A minibinder against a Chloroflexota nucleotidyltransferase domain-containing protein

The target was all or part of a nucleotidyltransferase domain-containing protein from a Chloroflexota bacterium: MTRLPKLASNERLALNEYLARLRQQFAEKIVHVWLYGSKARGDSGSEADIDLLVVTQADGWEFEKKVNRLAVEIDLAYDVVLSDHLVDIDRFKQMAARHEPLYHSIQREGVDLWTTELQPTT

The starting binder was a 68-residue miniprotein: MTLNQKIIIVLKKIIEGLEDIIKIPYNKMKAEGTYGAEMEFHKQKMKLLKIILAIQKVIKRLREEDAQ

This is the structural model for those sequences.
Amino acid sequence: MTRLPKLASNERLALNEYLARLRQQFAEKIVHVWLYGSKARGDSGSEADIDLLVVTQADGWEFEKKVNRLAVEIDLAYDVVLSDHLVDIDRFKQMAARHEPLYHSIQREGVDLWTTELQPTT
Amino acid sequence: MTLNQKIIIVLKKIIEGLEDIIKIPYNKMKAEGTYGAEMEFHKQKMKLLKIILAIQKVIKRLREEDAQ
């Protein structure tokens, strides 16, 4: 069973940098980083967004701004589109309880990047 | 005060205005809590944050000019 998605080289570098910075700056506040959507399914084109659901312990505009700004910086540096949608753990539990479409997508096809390191392509 | 310092003050006020613009619908989106509202707000937020980052790069350049 292949759980790791096939990504272009710049996309892997971008995700690795994003995850490294999250671990450096926000490690205590991050619970999951789920890759979902066409990149997780492996049916994306090269120009598709990299869809991330970031499940957090923290909430608030100032925290979300800092994390989203990091993604914008990486988008520009690596020529990718990281769509890092943040939800706190209570909202994630609510998504599960309400059977929301995004939660089902995560359950079917999501890859938890927070507990799985991406390997560089060599 | 240099011309660049006056320009930086204006640019910082513009950034503050953009952050206020995003913050209001952010609070409303969190209260609604629907998937659709969250995704639409997220797209607009990412666009505005790119603009803010571009303005901050201009501010950095103006400070560097004054330091020379």

The site spanned a target helix running through Trp61, Glu64, Lys65, Asn68, Arg69, Val72 and Leu76, a strand bearing Ser83, Asp84 and His85, and the region from Arg91 to Leu102. The binder's first helix lay against Trp61 and its neighbors, while the second stretched from Leu102 across the strand to Leu76. All structures and outcomes here were computed, and none was measured. Each variant was built from, and compared with, the best design so far, called the baseline.

Changing the binder's glutamate 19 and glutamate 38 to aspartate was predicted to be highly beneficial. Asp19 kept the salt bridge to the target's Lys65 and added a hydrogen bond and packing with Trp61. Asp38 gave up a salt bridge to the target's Arg91 and only grazed His85. Meanwhile, the binder's Tyr35 left the target's Leu102 for hydrogen bonds with Glu64 and Arg91. Neither change could be credited alone, and both entered the baseline.

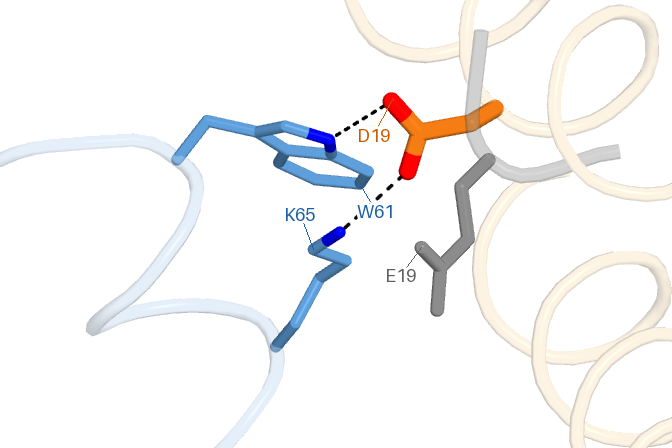
Glutamate 19 to aspartate beside Trp61 and Lys65, with the old side chain gray, the new one orange and target residues blue. Dashes in these pictures mark polar contacts in a single prediction; some don't hold up in repeat predictions, and the text doesn't count them.

Tyrosine 35 to histidine, with leucine 49 to tyrosine, probably made a worse binder, according to the prediction. His35 preserved the hydrogen bonds to the target's Glu64 and Arg91, but the smaller ring no longer packed against Glu64. Tyr49 added the target's Arg69 to leucine's partners, Lys65 and Asn68. Elsewhere, the binder's Asp19 and Lys45 lost their hold on Trp61, which may have contributed. The pair was dropped.

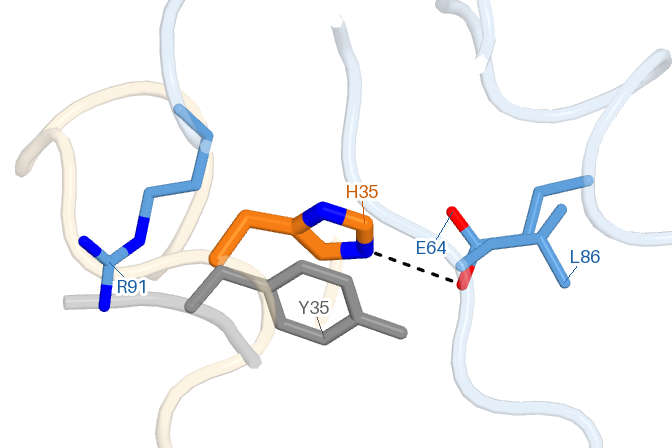
Tyrosine 35 to histidine, with the target's Glu64, Leu86 and Arg91.

Alanine 37 to glutamine, with leucine 49 to histidine, produced looser predicted binding than the baseline. Gln37 only brushed the target's His85, Arg91 and Glu100, whereas His49 gained packing and a hydrogen bond with Arg69. Again the target's Trp61 lost its hydrogen bond to Asp19 and its packing with Lys45. The new polar contacts apparently did not compensate, and the baseline stood.

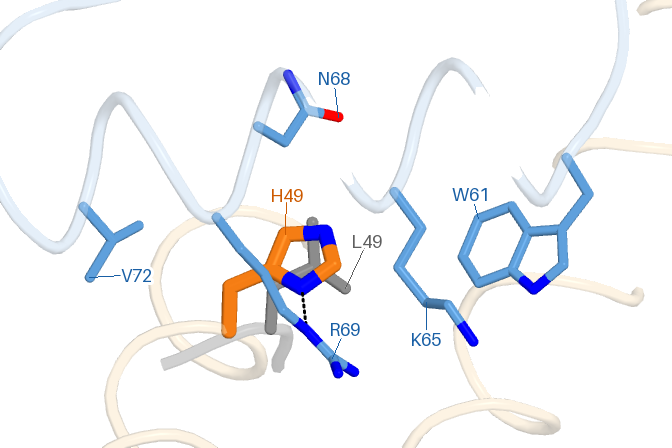
Leucine 49 to histidine among the target's Trp61, Lys65, Asn68, Arg69 and Val72.

When proline 25 was changed to leucine, the binder's computed affinity was essentially preserved. Leucine generally suits a helix better than proline, but neither residue at this first-helix position made lasting contact with the target. A distant salt bridge appeared between the binder's Lys50 and the target's Asp75 without evident benefit. Proline stayed.

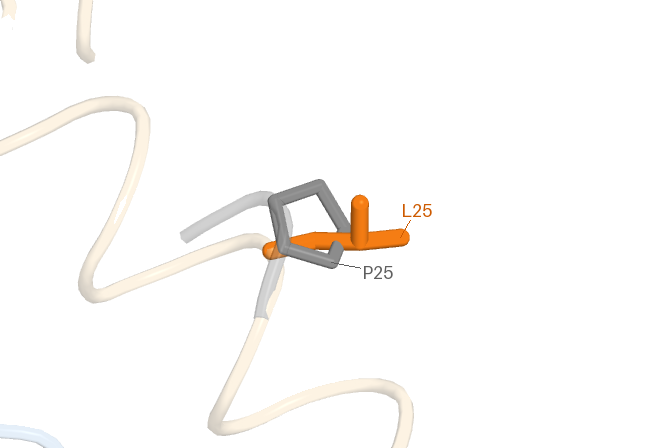
Proline 25 to leucine, with no target residue near enough to be drawn.

In the tyrosine 35 to phenylalanine variant, the modelled association was weaker than in the baseline. The ring still packed on the target's Glu64, and the backbone hydrogen bond to Arg91 survived, but without the hydroxyl the hydrogen bond to Glu64 vanished. This suggested that the hydroxyl was useful while the side chain faced that carboxylate. Tyrosine was retained.

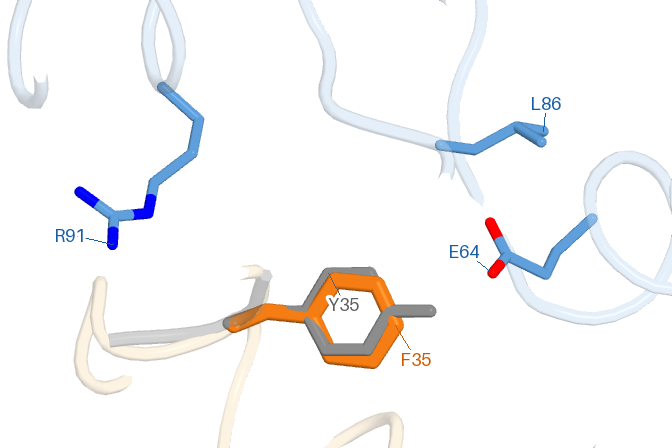
Tyrosine 35 to phenylalanine, with the target's Glu64, Leu86 and Arg91.

Tyrosine 26 to tryptophan, with tyrosine 35 to methionine, rendered the binder far less potent in the prediction. No reliable bound arrangement emerged, so new contacts could not be read. In the baseline, Tyr26 had nestled against the target's Gly60, Trp61 and Glu64 and hydrogen-bonded to the Gly60 backbone. Tryptophan may have been too bulky there, and methionine could not replace the hydroxyl of Tyr35. Both changes were discarded.

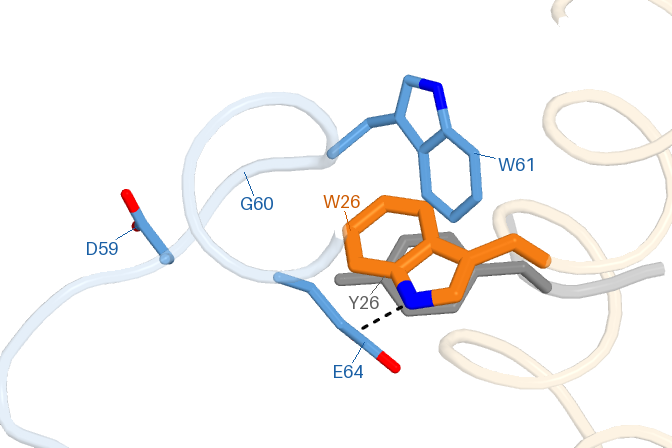
Tyrosine 26 to tryptophan near the target's Asp59, Gly60, Trp61 and Glu64.

For binding to the target, phenylalanine 41 to tyrosine was predicted to be beneficial. Phe41, on the second helix, had made no consistent contact, and Tyr41 came only into marginal touch with the target's Trp61. The added hydroxyl offered hydrogen-bonding capacity, but the contacts did not explain the gain. Tyr41 joined the baseline.

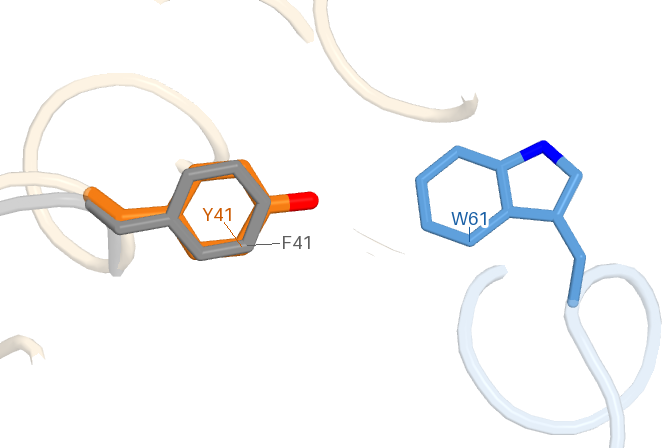
Phenylalanine 41 to tyrosine beside the target's Trp61.

Aspartate 38 to methionine was computed to give a much better binder. Aspartate had no stable partner, while methionine packed against the target's Met95. The binder shifted: its Tyr35 settled on the target's Glu100, Pro101 and Leu102, and its Asp19 lost contact with Trp61 and the salt bridge to Lys65. A long, flexible, nonpolar side chain plausibly reached a hydrophobic patch that the short acid could not use. This variant became the baseline.

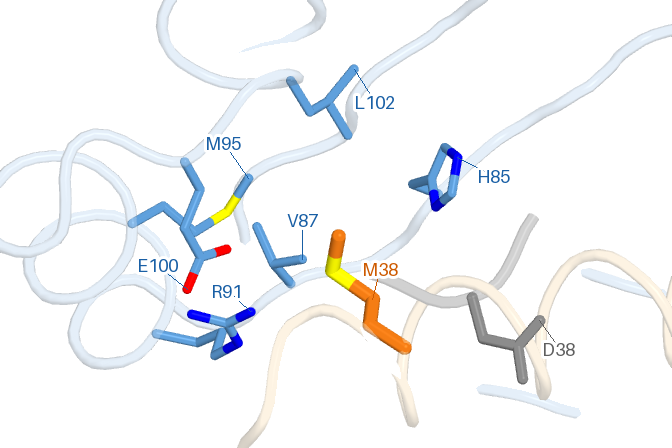
Aspartate 38 to methionine among the target's His85, Val87, Arg91, Met95, Glu100 and Leu102.

Methionine 38 to threonine produced far looser predicted binding, and the binder could no longer be placed with confidence. Threonine is short, polar and branched near the backbone, so it probably could not reach the target's Met95, and it is also less comfortable in a helix. Methionine was kept.

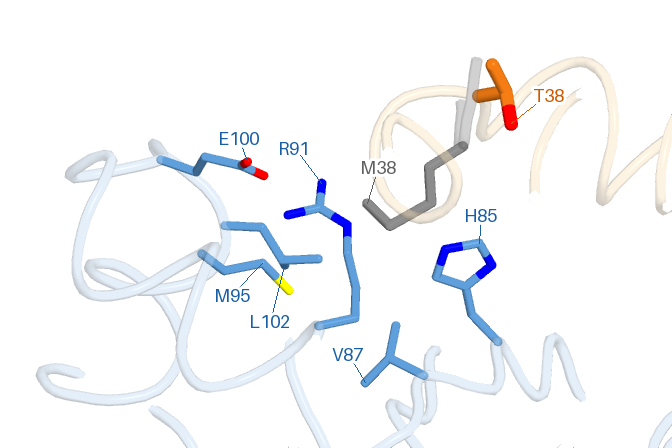
Methionine 38 to threonine, with the target's His85, Val87, Arg91, Met95, Glu100 and Leu102.

With lysine 57 changed to glutamate, modelled affinity fell sharply. Lys57, far along the second helix, had rested on the target's Leu76, whereas glutamate found no partner. The binder moved, its Lys30 exchanging salt bridges with the target's Asp59 and Asp88 for one with Glu64, and its Gly33 losing a backbone hydrogen bond to Arg98. Lost nonpolar packing, and perhaps a negative charge unwelcome near the target's Asp75, may have unsettled the interface. The change was rejected.

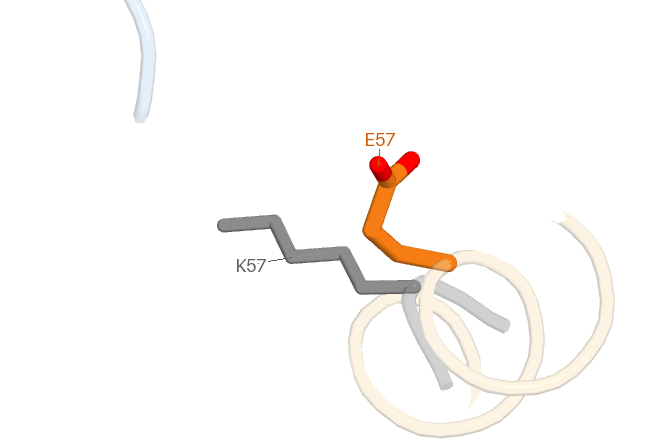
Lysine 57 to glutamate, with the old binder laid onto the new pose and no target residue close enough to draw.

In the glutamine 56 to arginine variant, the predicted association was about as strong as in the baseline. Both side chains merely skimmed the target's Val72 and Leu76, a nonpolar surface offering the new charge no partner. A salt bridge between the binder's Lys45 and the target's Glu64 brought no clear advantage. Glutamine remained.

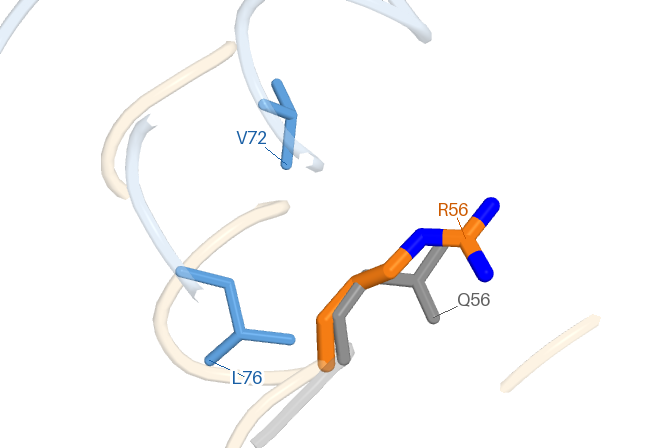
Glutamine 56 to arginine beside the target's Val72 and Leu76.

Tyrosine 41 to serine left the binder much less potent by computation. In the arrangement adopted with Met38, Tyr41 packed on the target's Glu64 and hydrogen-bonded to both Glu64 and Asn68. Serine reached neither, the binder shifted, and its Tyr35 came off the target's Glu100 and Pro101. Taken with the earlier phenylalanine comparison, this suggested that the position needed both the ring and the hydroxyl at its tip. The baseline was unchanged.

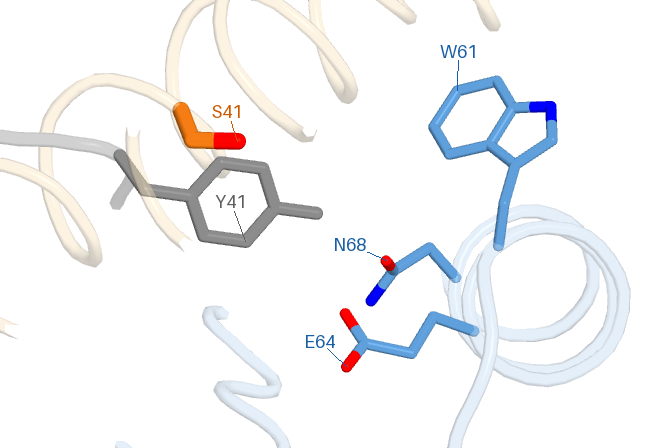
Tyrosine 41 to serine, with the target's Trp61, Glu64 and Asn68.

Aspartate 19 to valine, with tyrosine 26 to glutamate, was predicted to be severely harmful, and no dependable complex was obtained. Valine could not maintain the salt bridge that Asp19 now made with the target's Arg69. Glutamate removed a ring that had packed on Gly60, Trp61 and Glu64 and hydrogen-bonded to their stretch of backbone, and it introduced a negative charge near the target's Asp59 and Glu64. Either change could have been responsible, and neither was kept.

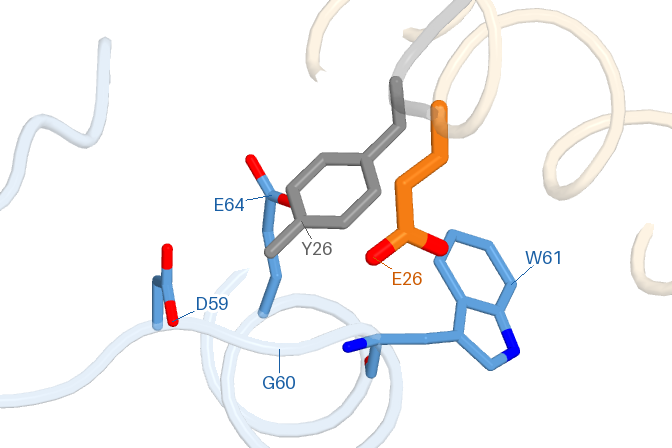
Tyrosine 26 to glutamate near the target's Asp59, Gly60, Trp61 and Glu64.

Leucine 49 to histidine, with lysine 60 to aspartate, yielded what was probably a worse binder in the model. Leu49 had packed on the target's Asn68 and Val72; histidine instead lay on Ala71 and Val72 and hydrogen-bonded to Asp75. The binder's Asp60 scarcely met Leu76, where lysine had made no lasting contact. Histidine may have suited this partly nonpolar surface less well, though its effect was never isolated. The pair was set aside.

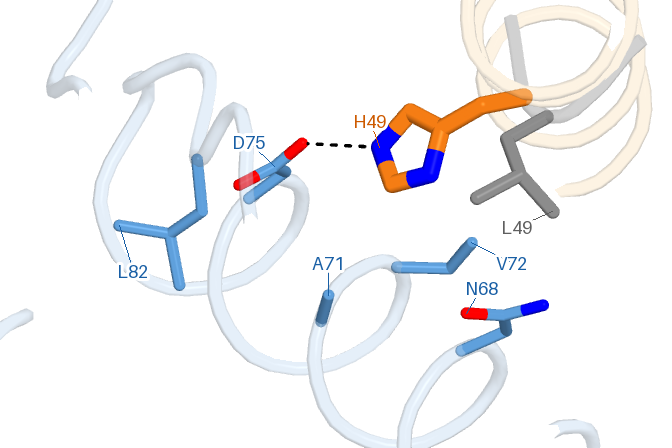
Leucine 49 to histidine among the target's Asn68, Ala71, Val72, Asp75 and Leu82.

Lysine 23 to glutamate, with tyrosine 35 to proline, produced roughly equivalent predicted binding. Glu23 kept the packing on the target's Trp61 and added a hydrogen bond to it. Pro35 retained contact with Glu100 but lost Pro101 and Leu102. Gains may have offset losses, or Tyr35 may have mattered less once it had left Glu64. Proline is also often tolerated near the start of a helix, as here. Neither change was adopted.

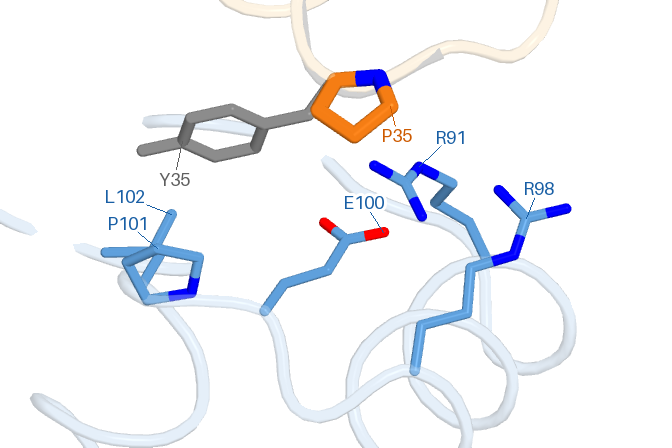
Tyrosine 35 to proline, with the target's Arg91, Arg98, Glu100, Pro101 and Leu102.

When isoleucine 22 was changed to proline and lysine 30 to serine, computed affinity dropped steeply and the binding position became uncertain. Ile22 had packed on the target's Trp61, and proline could have both removed that contact and distorted the first helix. Serine, short and uncharged, could not reproduce the salt bridges from Lys30 to the target's Asp59 and Asp88. The causes could not be separated, and the baseline held.

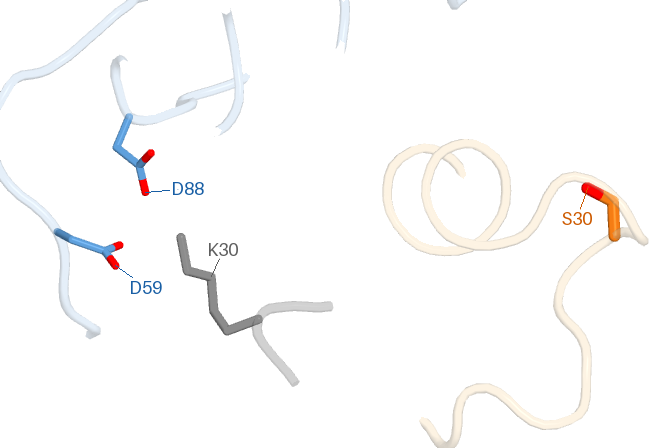
Lysine 30 to serine near the target's Asp59 and Asp88, with the variant laid onto the earlier design's pose.

The best design carried glutamate 19 to aspartate, glutamate 38 to methionine and phenylalanine 41 to tyrosine. It had a confidently modelled interface and was predicted to bind far better than the starting binder: MTLNQKIIIVLKKIIEGLDDIIKIPYNKMKAEGTYGAMMEYHKQKMKLLKIILAIQKVIKRLREEDAQ

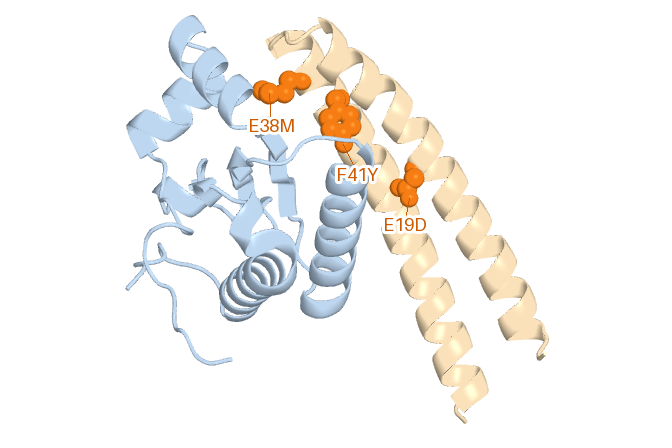
The whole final complex, with the target pale blue, the binder pale orange and side chains that differ from the start as orange spheres.

The predictions most clearly favored a long nonpolar side chain at binder position 38 against the target's Met95, tyrosine at 41 to reach Glu64 and Asn68, and lysine at 57 over Leu76. Evidence from paired changes also supported keeping, on the binder, an acid at 19 near the target's Lys65 and Arg69, Ile22 and Tyr26 against Trp61, Lys30 between Asp59 and Asp88, and Leu49 on Val72. The binder's His42 and Lys45 engaged the target's strand around Asp84, but were never varied. Tyrosine was preferred at binder position 35 while it faced Glu64, and positions 25 and 56 accepted the replacements tried. The predictions argued against short polar residues at 38 or 41, glutamate at 57 and, less certainly, replacing Tyr26, putting a ring at 49 or placing proline at 22.